Biochemist: The target is bacterial L-ribulose-5-phosphate 4-epimerase.

Target sequence: MKTPSAQRKGRAARATPPAPPSRTDLSADRRELAAFMRRLYRQRLTTTSGGNLSVRVDADSILLTASKHDKARLTAGQVCVLRLDGTNLTPGLTPSIEAGMHLAIYCRHPHVRAIVHAHPATATAFCAAREPINCRLIAEAYAVVGTPVWADYACMGSEGLAEAVAEAAGRGPCVLMANHGILTTGATLLEAFDCLEVLEIAAQTTLIVRQLGGGRPLDDDRLAELDRLMGRNRRA

Starting minibinder: MLSEKEIEEIAEKAVKLAEKYYSDVMSKEEIEEARNELKKGLEEGLTKEDLIIGFRLVGGPEFARVLEKVFGIKA

Backbone model:
């Protein structure tokens, strides 16, 4: 159920013309993003310099983790504010070299409110092997992740990578980036983070189950039950 | 495009106003950091409006007000 605060309610305004829309102070949002970055590192889902997180804060602006900082100790002051056109409203910070990828997703997919990109070890190994992660082995993996989608390899920081990932993000919230890592999207930062964390566990489960002689994935009826529980409109 | 001299003149005006009006709430270190951010934004071609908005958004409302005075605009 969505909160009732989704609607903008105007207060009765006096005749004074409104100032141009000023964005709210983003200090709390910057602290939350930095906290999730530190959590990503502590859970060993990324490296000291790897990974980048972003959230949409309004129609034309995002927060994005800055480049060249120790992700284990990221602070709110190390979170950039960018416009979707790439304008850096925090000129003392250098945006992630992968900012273009984040911006392309937000521009193309208005419903996306958060992005998590990281290099969890097991899931990234599957991206290098070009092997599927079986999210049908465990109910939580299917419920949270669904079926991951692929983006072809392109050089990090390139327009080619941004295009490939933005196209893939239109096919699903969990993107396997060939020879690179994982990107997840969500309506909230927690949702995107949860998806990445569960995917890494699903990758570990896939590998372990193969060593045990293979598993019995949930059948289509069981998957349909999970789709209904999660509110997904899956045909048949 | 602003020259290096023009950028320095803008930054000096902003620092003087910040010291005059906000030294009780901005430390010397905070003013110097704001100066450096302002210069970088001008060098990168940020508009006057974007500079004011950026400072306001990241917890620098005093310096944003300084820039409104320096630029003669409200953003």
């Amino acid at each position: 159920m969505k909160t009732p605060s989704a609607q903008r309610k105007g207060r009765a305004a006096r005749a004074t013309p409104p100032a141009p829309p000023s964005r709210t102070d983003l200090s709390a949002d910057r602290r939350e993003l930095a906290a999730f970055m530190r959590r990503l590192y502590r859970q060993r889902l990324t490296t000291t310099s790897g990974g980048n997180l972003s959230v949409r804060v309004d129609a034309d602006s995002i927060l994005l983790t800055a480049s060249k900082h120790d992700k284990a100790r990221l602070t709110a002051g190390q979170v950039c504010v960018l416009r979707l056109d790439g304008t850096n409203l925090t000129p003392g910070l250098t945006p992630s070299i992968e900012a273009g990828m984040h911006l392309a997703i937000y521009c193309r997919h208005p419903h996306v409110r958060a992005i998590v990109h990281a290099h969890p070890a097991t899931a990234t190994a599957f991206c290098a092997a070009r092997e599927p992660i079986n999210c049908r082995l465990i109910a939580e993996a299917y419920a949270v992740v669904g079926t991951p989608v692929w983006a072809d390899y392109a050089c990090m920081g390139s327009e080619g990578l941004a295009e490939a990932v933005a196209e893939a993000a239109g096919r699903g919230p969990c993107v396997l980036m060939a020879n690179h890592g994982i990107l997840t999207t969500g309506a909230t930062l927690l949702e995107a983070f949860d998806c990445l964390e569960v995917l890494e566990i699903a990758a570990q489960t896939t590998l372990i189950v193969r060593q045990l002689g293979g598993g019995r994935p949930l059948d289509d009826d069981r998957l349909a039950e999970l789709d209904r529980l999660m509110g997904r409109n899956r045909r048949a | 495009m602003l020259s290096e001299k023009e950028i320095e003149e803008i930054a000096e005006k902003a620092v003087k106003l910040a010291e005059k009006y906000y030294s009780d709430v901005m430390s010397k270190e905070e003013i110097e950091e704001a100066r450096n951010e302002l210069k970088k934004g001008l060098e990168e071609g940020l508009t006057k409006e974007d500079l004011i908005i950026g400072f306001r958004l990241v917890g620098g409302p005093e310096f944003a007000r300084v820039l409104e005075k320096v630029f003669g605009i409200k953003a």

Structural biologist: Every structure and binding effect here is a computer prediction, not a measurement.

Biochemist: What does A75F do? The binder's terminal Ala75 has no lasting target contact.

Structural biologist: Predicted affinity decreases. The design has no reliable docking position, so contacts can't explain why.

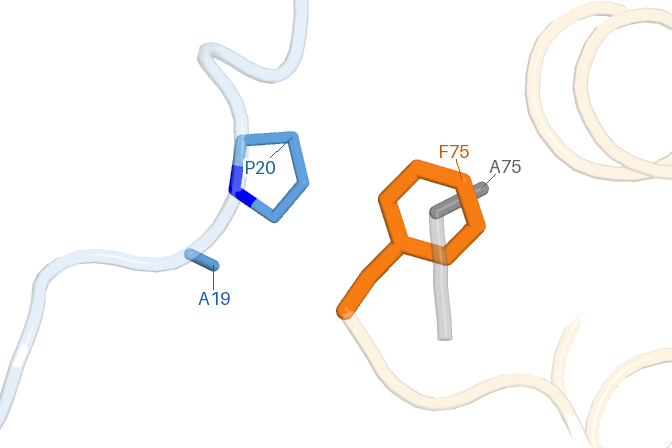
A75F overlaid on the parent's pose near target Ala19 and Pro20, with the old side chain gray, the new orange and target residues blue. Dashes in these pictures mark polar contacts in a single prediction; the text goes by what most predictions agree on, which may be fewer bonds.

Biochemist: And G60V? Gly60, in a binder loop, also lacks a steady contact.

Structural biologist: Predicted affinity increases, making this the parent for further mutations. Val60 has no steady contact either, but the pose shifts and binder Glu37 meets target Pro91. Valine may act indirectly by restricting the loop's shape.

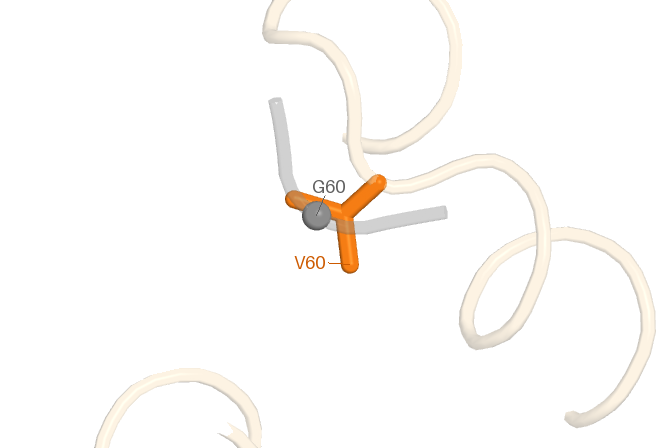
G60V, with no target residue close enough to draw.

Biochemist: What about D50E with R56E, in the binder's third helix? Asp50 forms a salt bridge with target Arg83 and rests against Leu89, while Arg56 grazes target Thr24 and Asp25.

Structural biologist: The predicted effect is negative, and the binder's placement becomes uncertain. The longer acid or the charge reversal could be responsible.

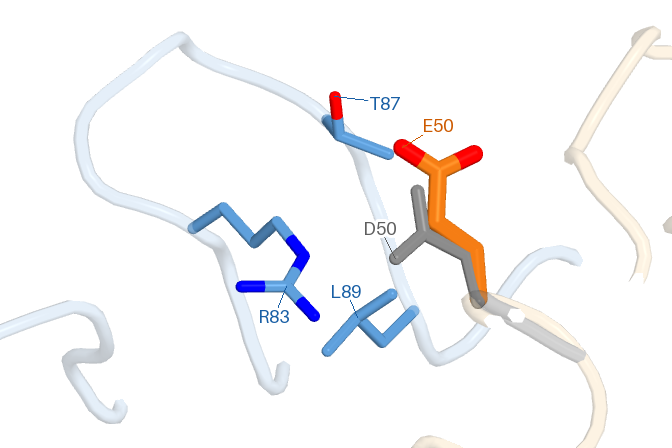
D50E on the parent's pose, with target Arg83, Thr87 and Leu89.

Biochemist: Suppose that salt-bridging aspartate alone changes, with D50W?

Structural biologist: Predicted affinity decreases sharply, and no dependable pose emerges. Tryptophan removes the charge that pairs with target Arg83, and its bulk may also fit poorly.

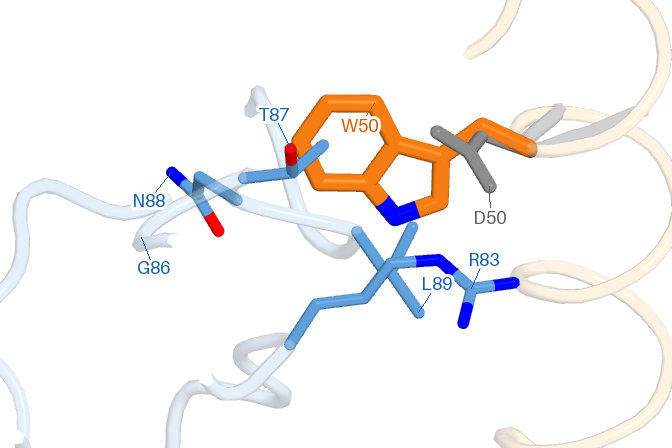
D50W on the parent's pose, with target Arg83 and Gly86 through Leu89.

Biochemist: How does R56H fare, given Arg56's light contact with target Thr24 and Asp25?

Structural biologist: It is predicted to diminish binding greatly, leaving the docking unresolved. Histidine is shorter and mostly neutral, so arginine's reach or charge may matter more than its contacts suggest.

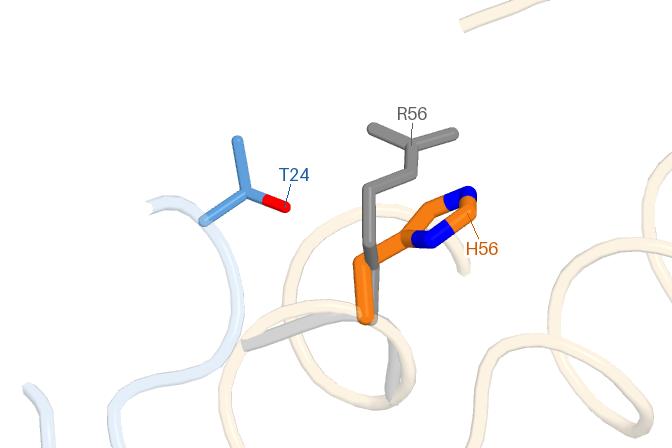
R56H on the parent's pose, beside target Thr24.

Biochemist: In the same helix, Ile53 just brushes target Arg83 and Leu89. What happens with I53D?

Structural biologist: Predicted affinity is essentially unchanged, and the parent stays. Asp53 gains a salt bridge with target Arg83, but the cost of stripping water from the charges may cancel the benefit.

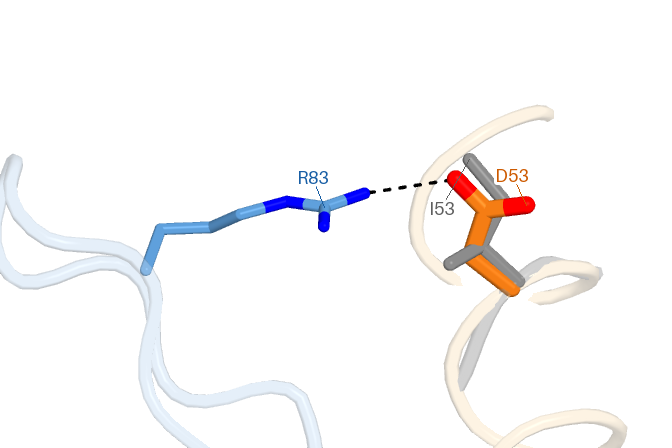
I53D beside target Arg83, with the parent overlaid on the new pose.

Biochemist: And D50L, replacing the aspartate that contacts target Arg83 and Leu89?

Structural biologist: The predicted effect is strongly negative, with no trustworthy pose. Leucine is close to aspartate in size, so the lost charge is a likely problem shared with tryptophan.

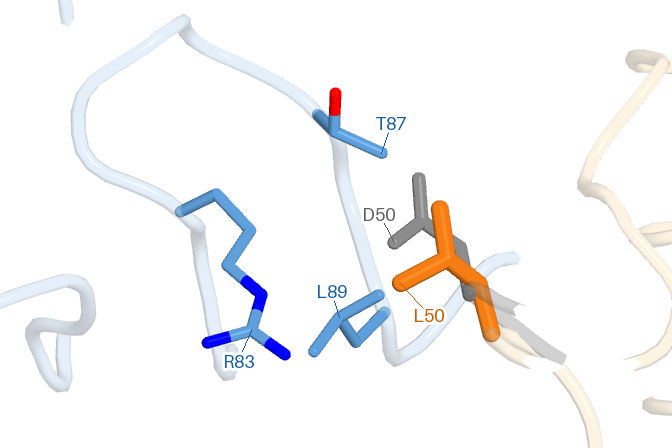
D50L with target Arg83, Thr87 and Leu89.

Biochemist: Binder Gly59, in the loop after that helix, skims target Asp25 and Ser27. What does G59K do?

Structural biologist: Predicted affinity decreases steeply, and the binder can't be placed reliably. Despite the nearby acid, lysine may be too large, or the turn may need backbone angles that favor glycine.

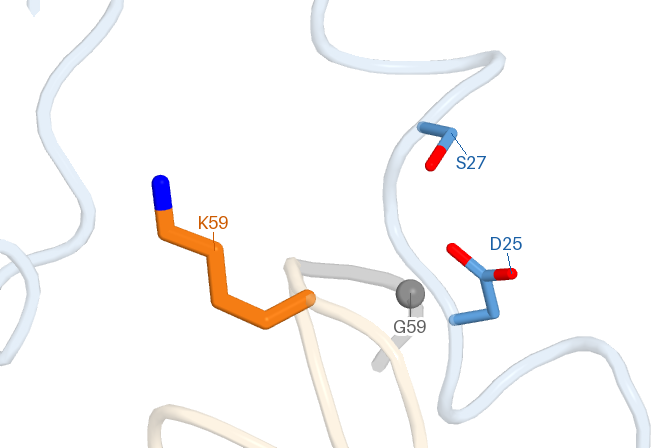
G59K on the parent's pose, near target Asp25 and Ser27.

Biochemist: What if G59K comes with L46W? Leu46, in another binder loop, lies against target Pro91.

Structural biologist: Together they are predicted to diminish binding severely, again without a clear pose. G59K alone does likewise, so this says little about tryptophan.

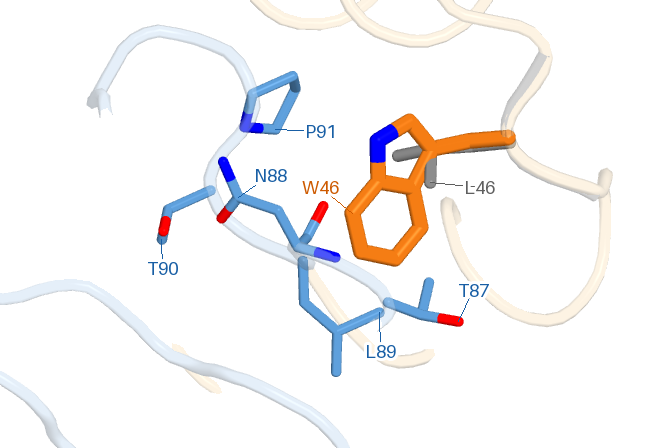
L46W on the parent's pose, with target Thr87 through Pro91.

Biochemist: How about L57R with A75V? Leu57, in the third helix, touches target Thr24 and Leu26 and shares a backbone hydrogen bond with the latter. Ala75 still has no steady partner.

Structural biologist: Predicted affinity increases, and both mutations enter the parent. Arg57 keeps the packing and hydrogen bond with target Leu26 and adds a salt bridge to Asp58. Val75 makes no lasting contact, so arginine is the likelier contributor, though this pair can't establish that.

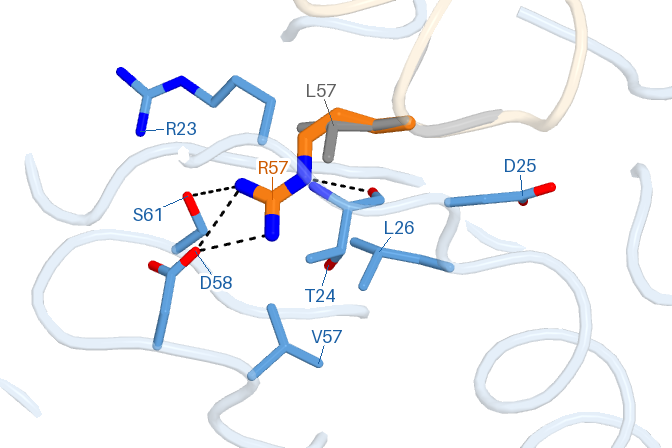
L57R near target Arg23 through Leu26 and Asp58, with the parent overlaid on the new pose.

Biochemist: What does R57E do to that partner of target Leu26 and Asp58?

Structural biologist: It has a large negative predicted effect, and the pose becomes uncertain. Glutamate would probably repel target Asp58 where arginine attracts it.

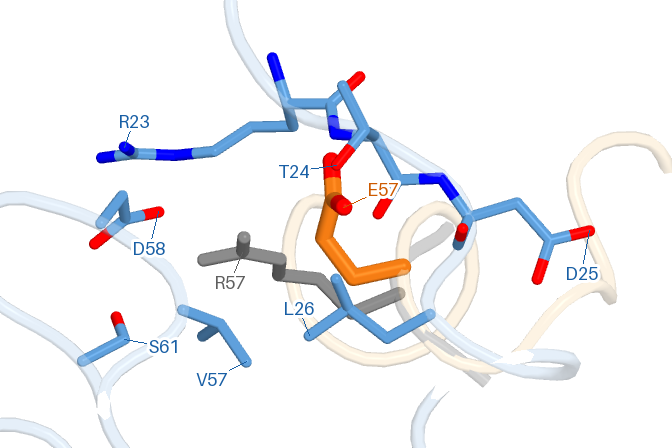
R57E on the parent's pose, near target Arg23 through Leu26 and Asp58.

Biochemist: And F55M with V60M? Neither the binder's helical Phe55 nor its loop residue Val60 steadily touches the target.

Structural biologist: Predicted affinity decreases greatly, with no convincing placement. Flexible methionines might disturb the binder's own packing or loop shape, but I can't separate their effects.

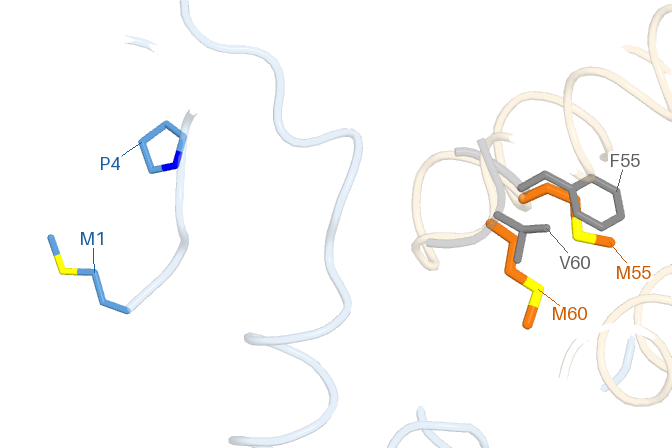
V60M and F55M, with target Met1 and Pro4.

Biochemist: Binder Arg56 still only grazes target Thr24 and Asp25. What about R56V?

Structural biologist: That is predicted to diminish binding markedly, and the docking is unclear. Like histidine, valine lacks arginine's long, positive side chain, and its branching also suits helices poorly.

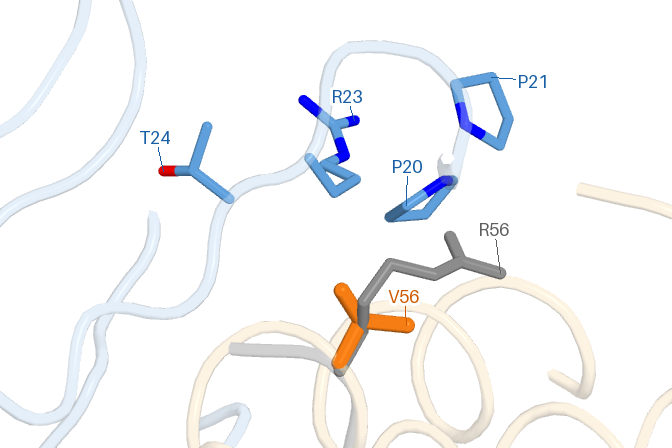
R56V on the parent's pose, with target Pro20, Pro21, Arg23 and Thr24.

Biochemist: In this parent, Gly59's backbone hydrogen-bonds to target Asp25. How does G59K fare here?

Structural biologist: The predicted effect is again strongly negative. No reliable pose appears, consistent with a turn that needs glycine's small size or flexibility.

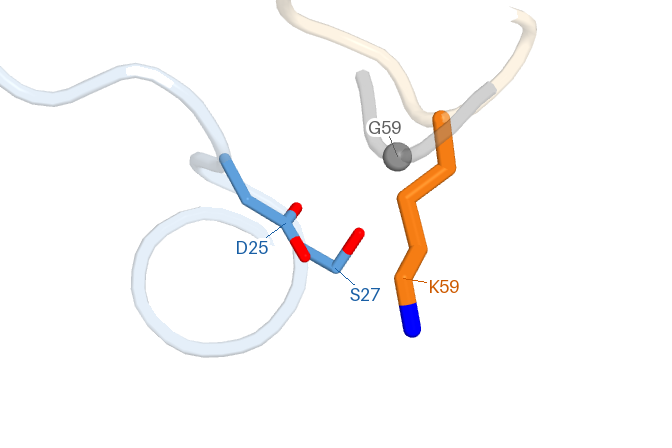
G59K with target Asp25 and Ser27.

Biochemist: What about R57L, restoring leucine where arginine meets target Leu26 and Asp58, while keeping binder Val75?

Structural biologist: Predicted affinity decreases. Leu57 touches target Arg23 and Leu26 and retains the backbone hydrogen bond, but the salt bridge is gone. This isolates arginine's contribution and suggests that the charge pairing matters.

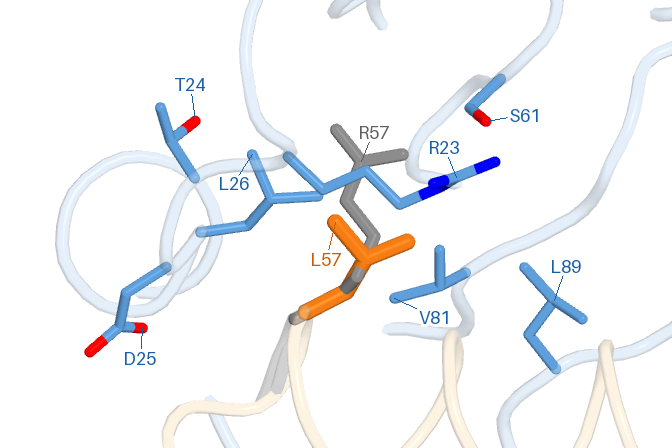
R57L with target Arg23 through Leu26, Ser61, Val81 and Leu89.

Biochemist: And L46I, where the binder's loop leucine leans on target Pro91?

Structural biologist: The predicted effect is negative. Ile46 still meets that proline, so the contacts don't explain it. Branching nearer the backbone may suit the loop less well.

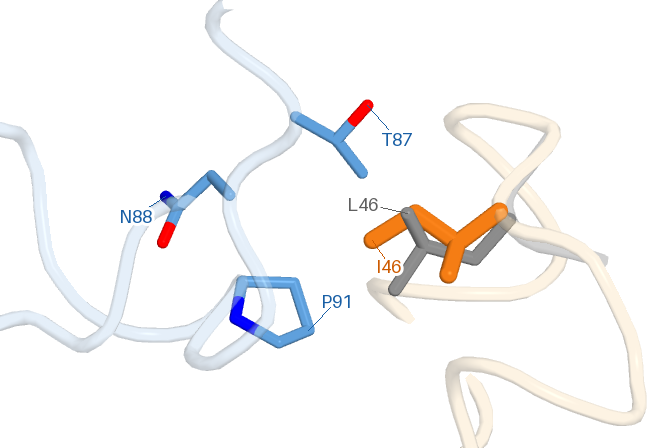
L46I with target Thr87, Asn88 and Pro91.

Biochemist: Glu44, in the binder's second helix, scarcely reaches target Pro91. What does E44Q do?

Structural biologist: It is predicted to boost binding and is kept. Gln44 sits against target Pro91 and hydrogen-bonds to its backbone. The likely reason is that glutamine's amide can donate a hydrogen bond to the proline's carbonyl, which charged glutamate cannot.

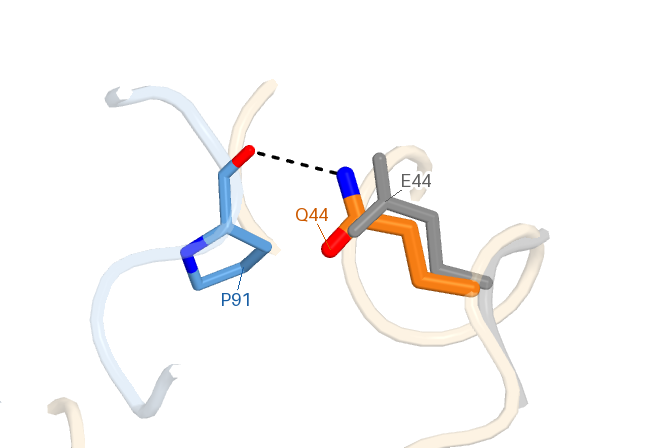
E44Q beside target Pro91.

Biochemist: Which design comes out best overall?

Structural biologist: The one carrying E44Q, L57R, G60V and A75V. Its predicted binding is far better than the starting design's, and its interface is modelled with confidence.

Final sequence: MLSEKEIEEIAEKAVKLAEKYYSDVMSKEEIEEARNELKKGLEQGLTKEDLIIGFRRVGVPEFARVLEKVFGIKV

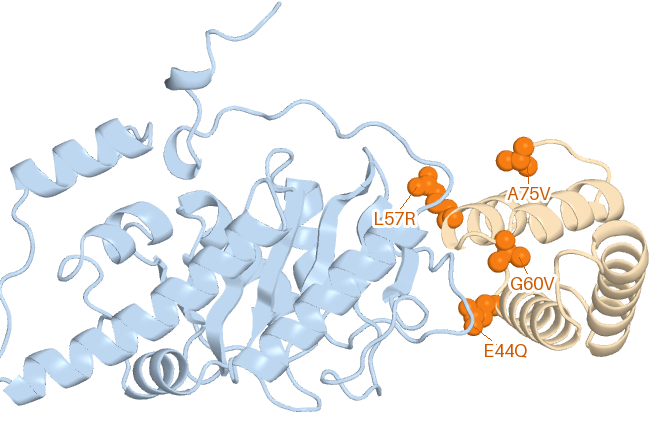
The final complex, with the target pale blue, the binder pale orange and side chains that differ from the start as orange spheres.

Biochemist: So what does this target want from a binder?

Structural biologist: The predictions favor two charge pairs from the binder's third helix: Asp50 with target Arg83, and Arg57 with target Asp58. Asp50 also touches target Leu89, while Arg57 lies against target Leu26 and Val81 and hydrogen-bonds to the backbone of Arg23, Thr24 and Leu26. Alongside, binder Arg56 meets target Thr24, and binder Val58 contacts target Arg30 and makes a backbone hydrogen bond to Ser27.

Around target Pro91, they favor leucine at binder position 46 and a hydrogen-bond donor, glutamine, at 44. Binder Glu37 and Lys40 also flank that proline, with Glu37 bonding to the backbone of target Gly92. In the binder's loop, they favor Gly59 and Val60, probably for shape.

They disfavor hydrophobic replacements for binder Asp50, an acid or leucine at 57, shorter side chains at 56, lysine at 59, isoleucine at 46 and phenylalanine at 75. An extra salt bridge, as at 53, need not increase predicted affinity.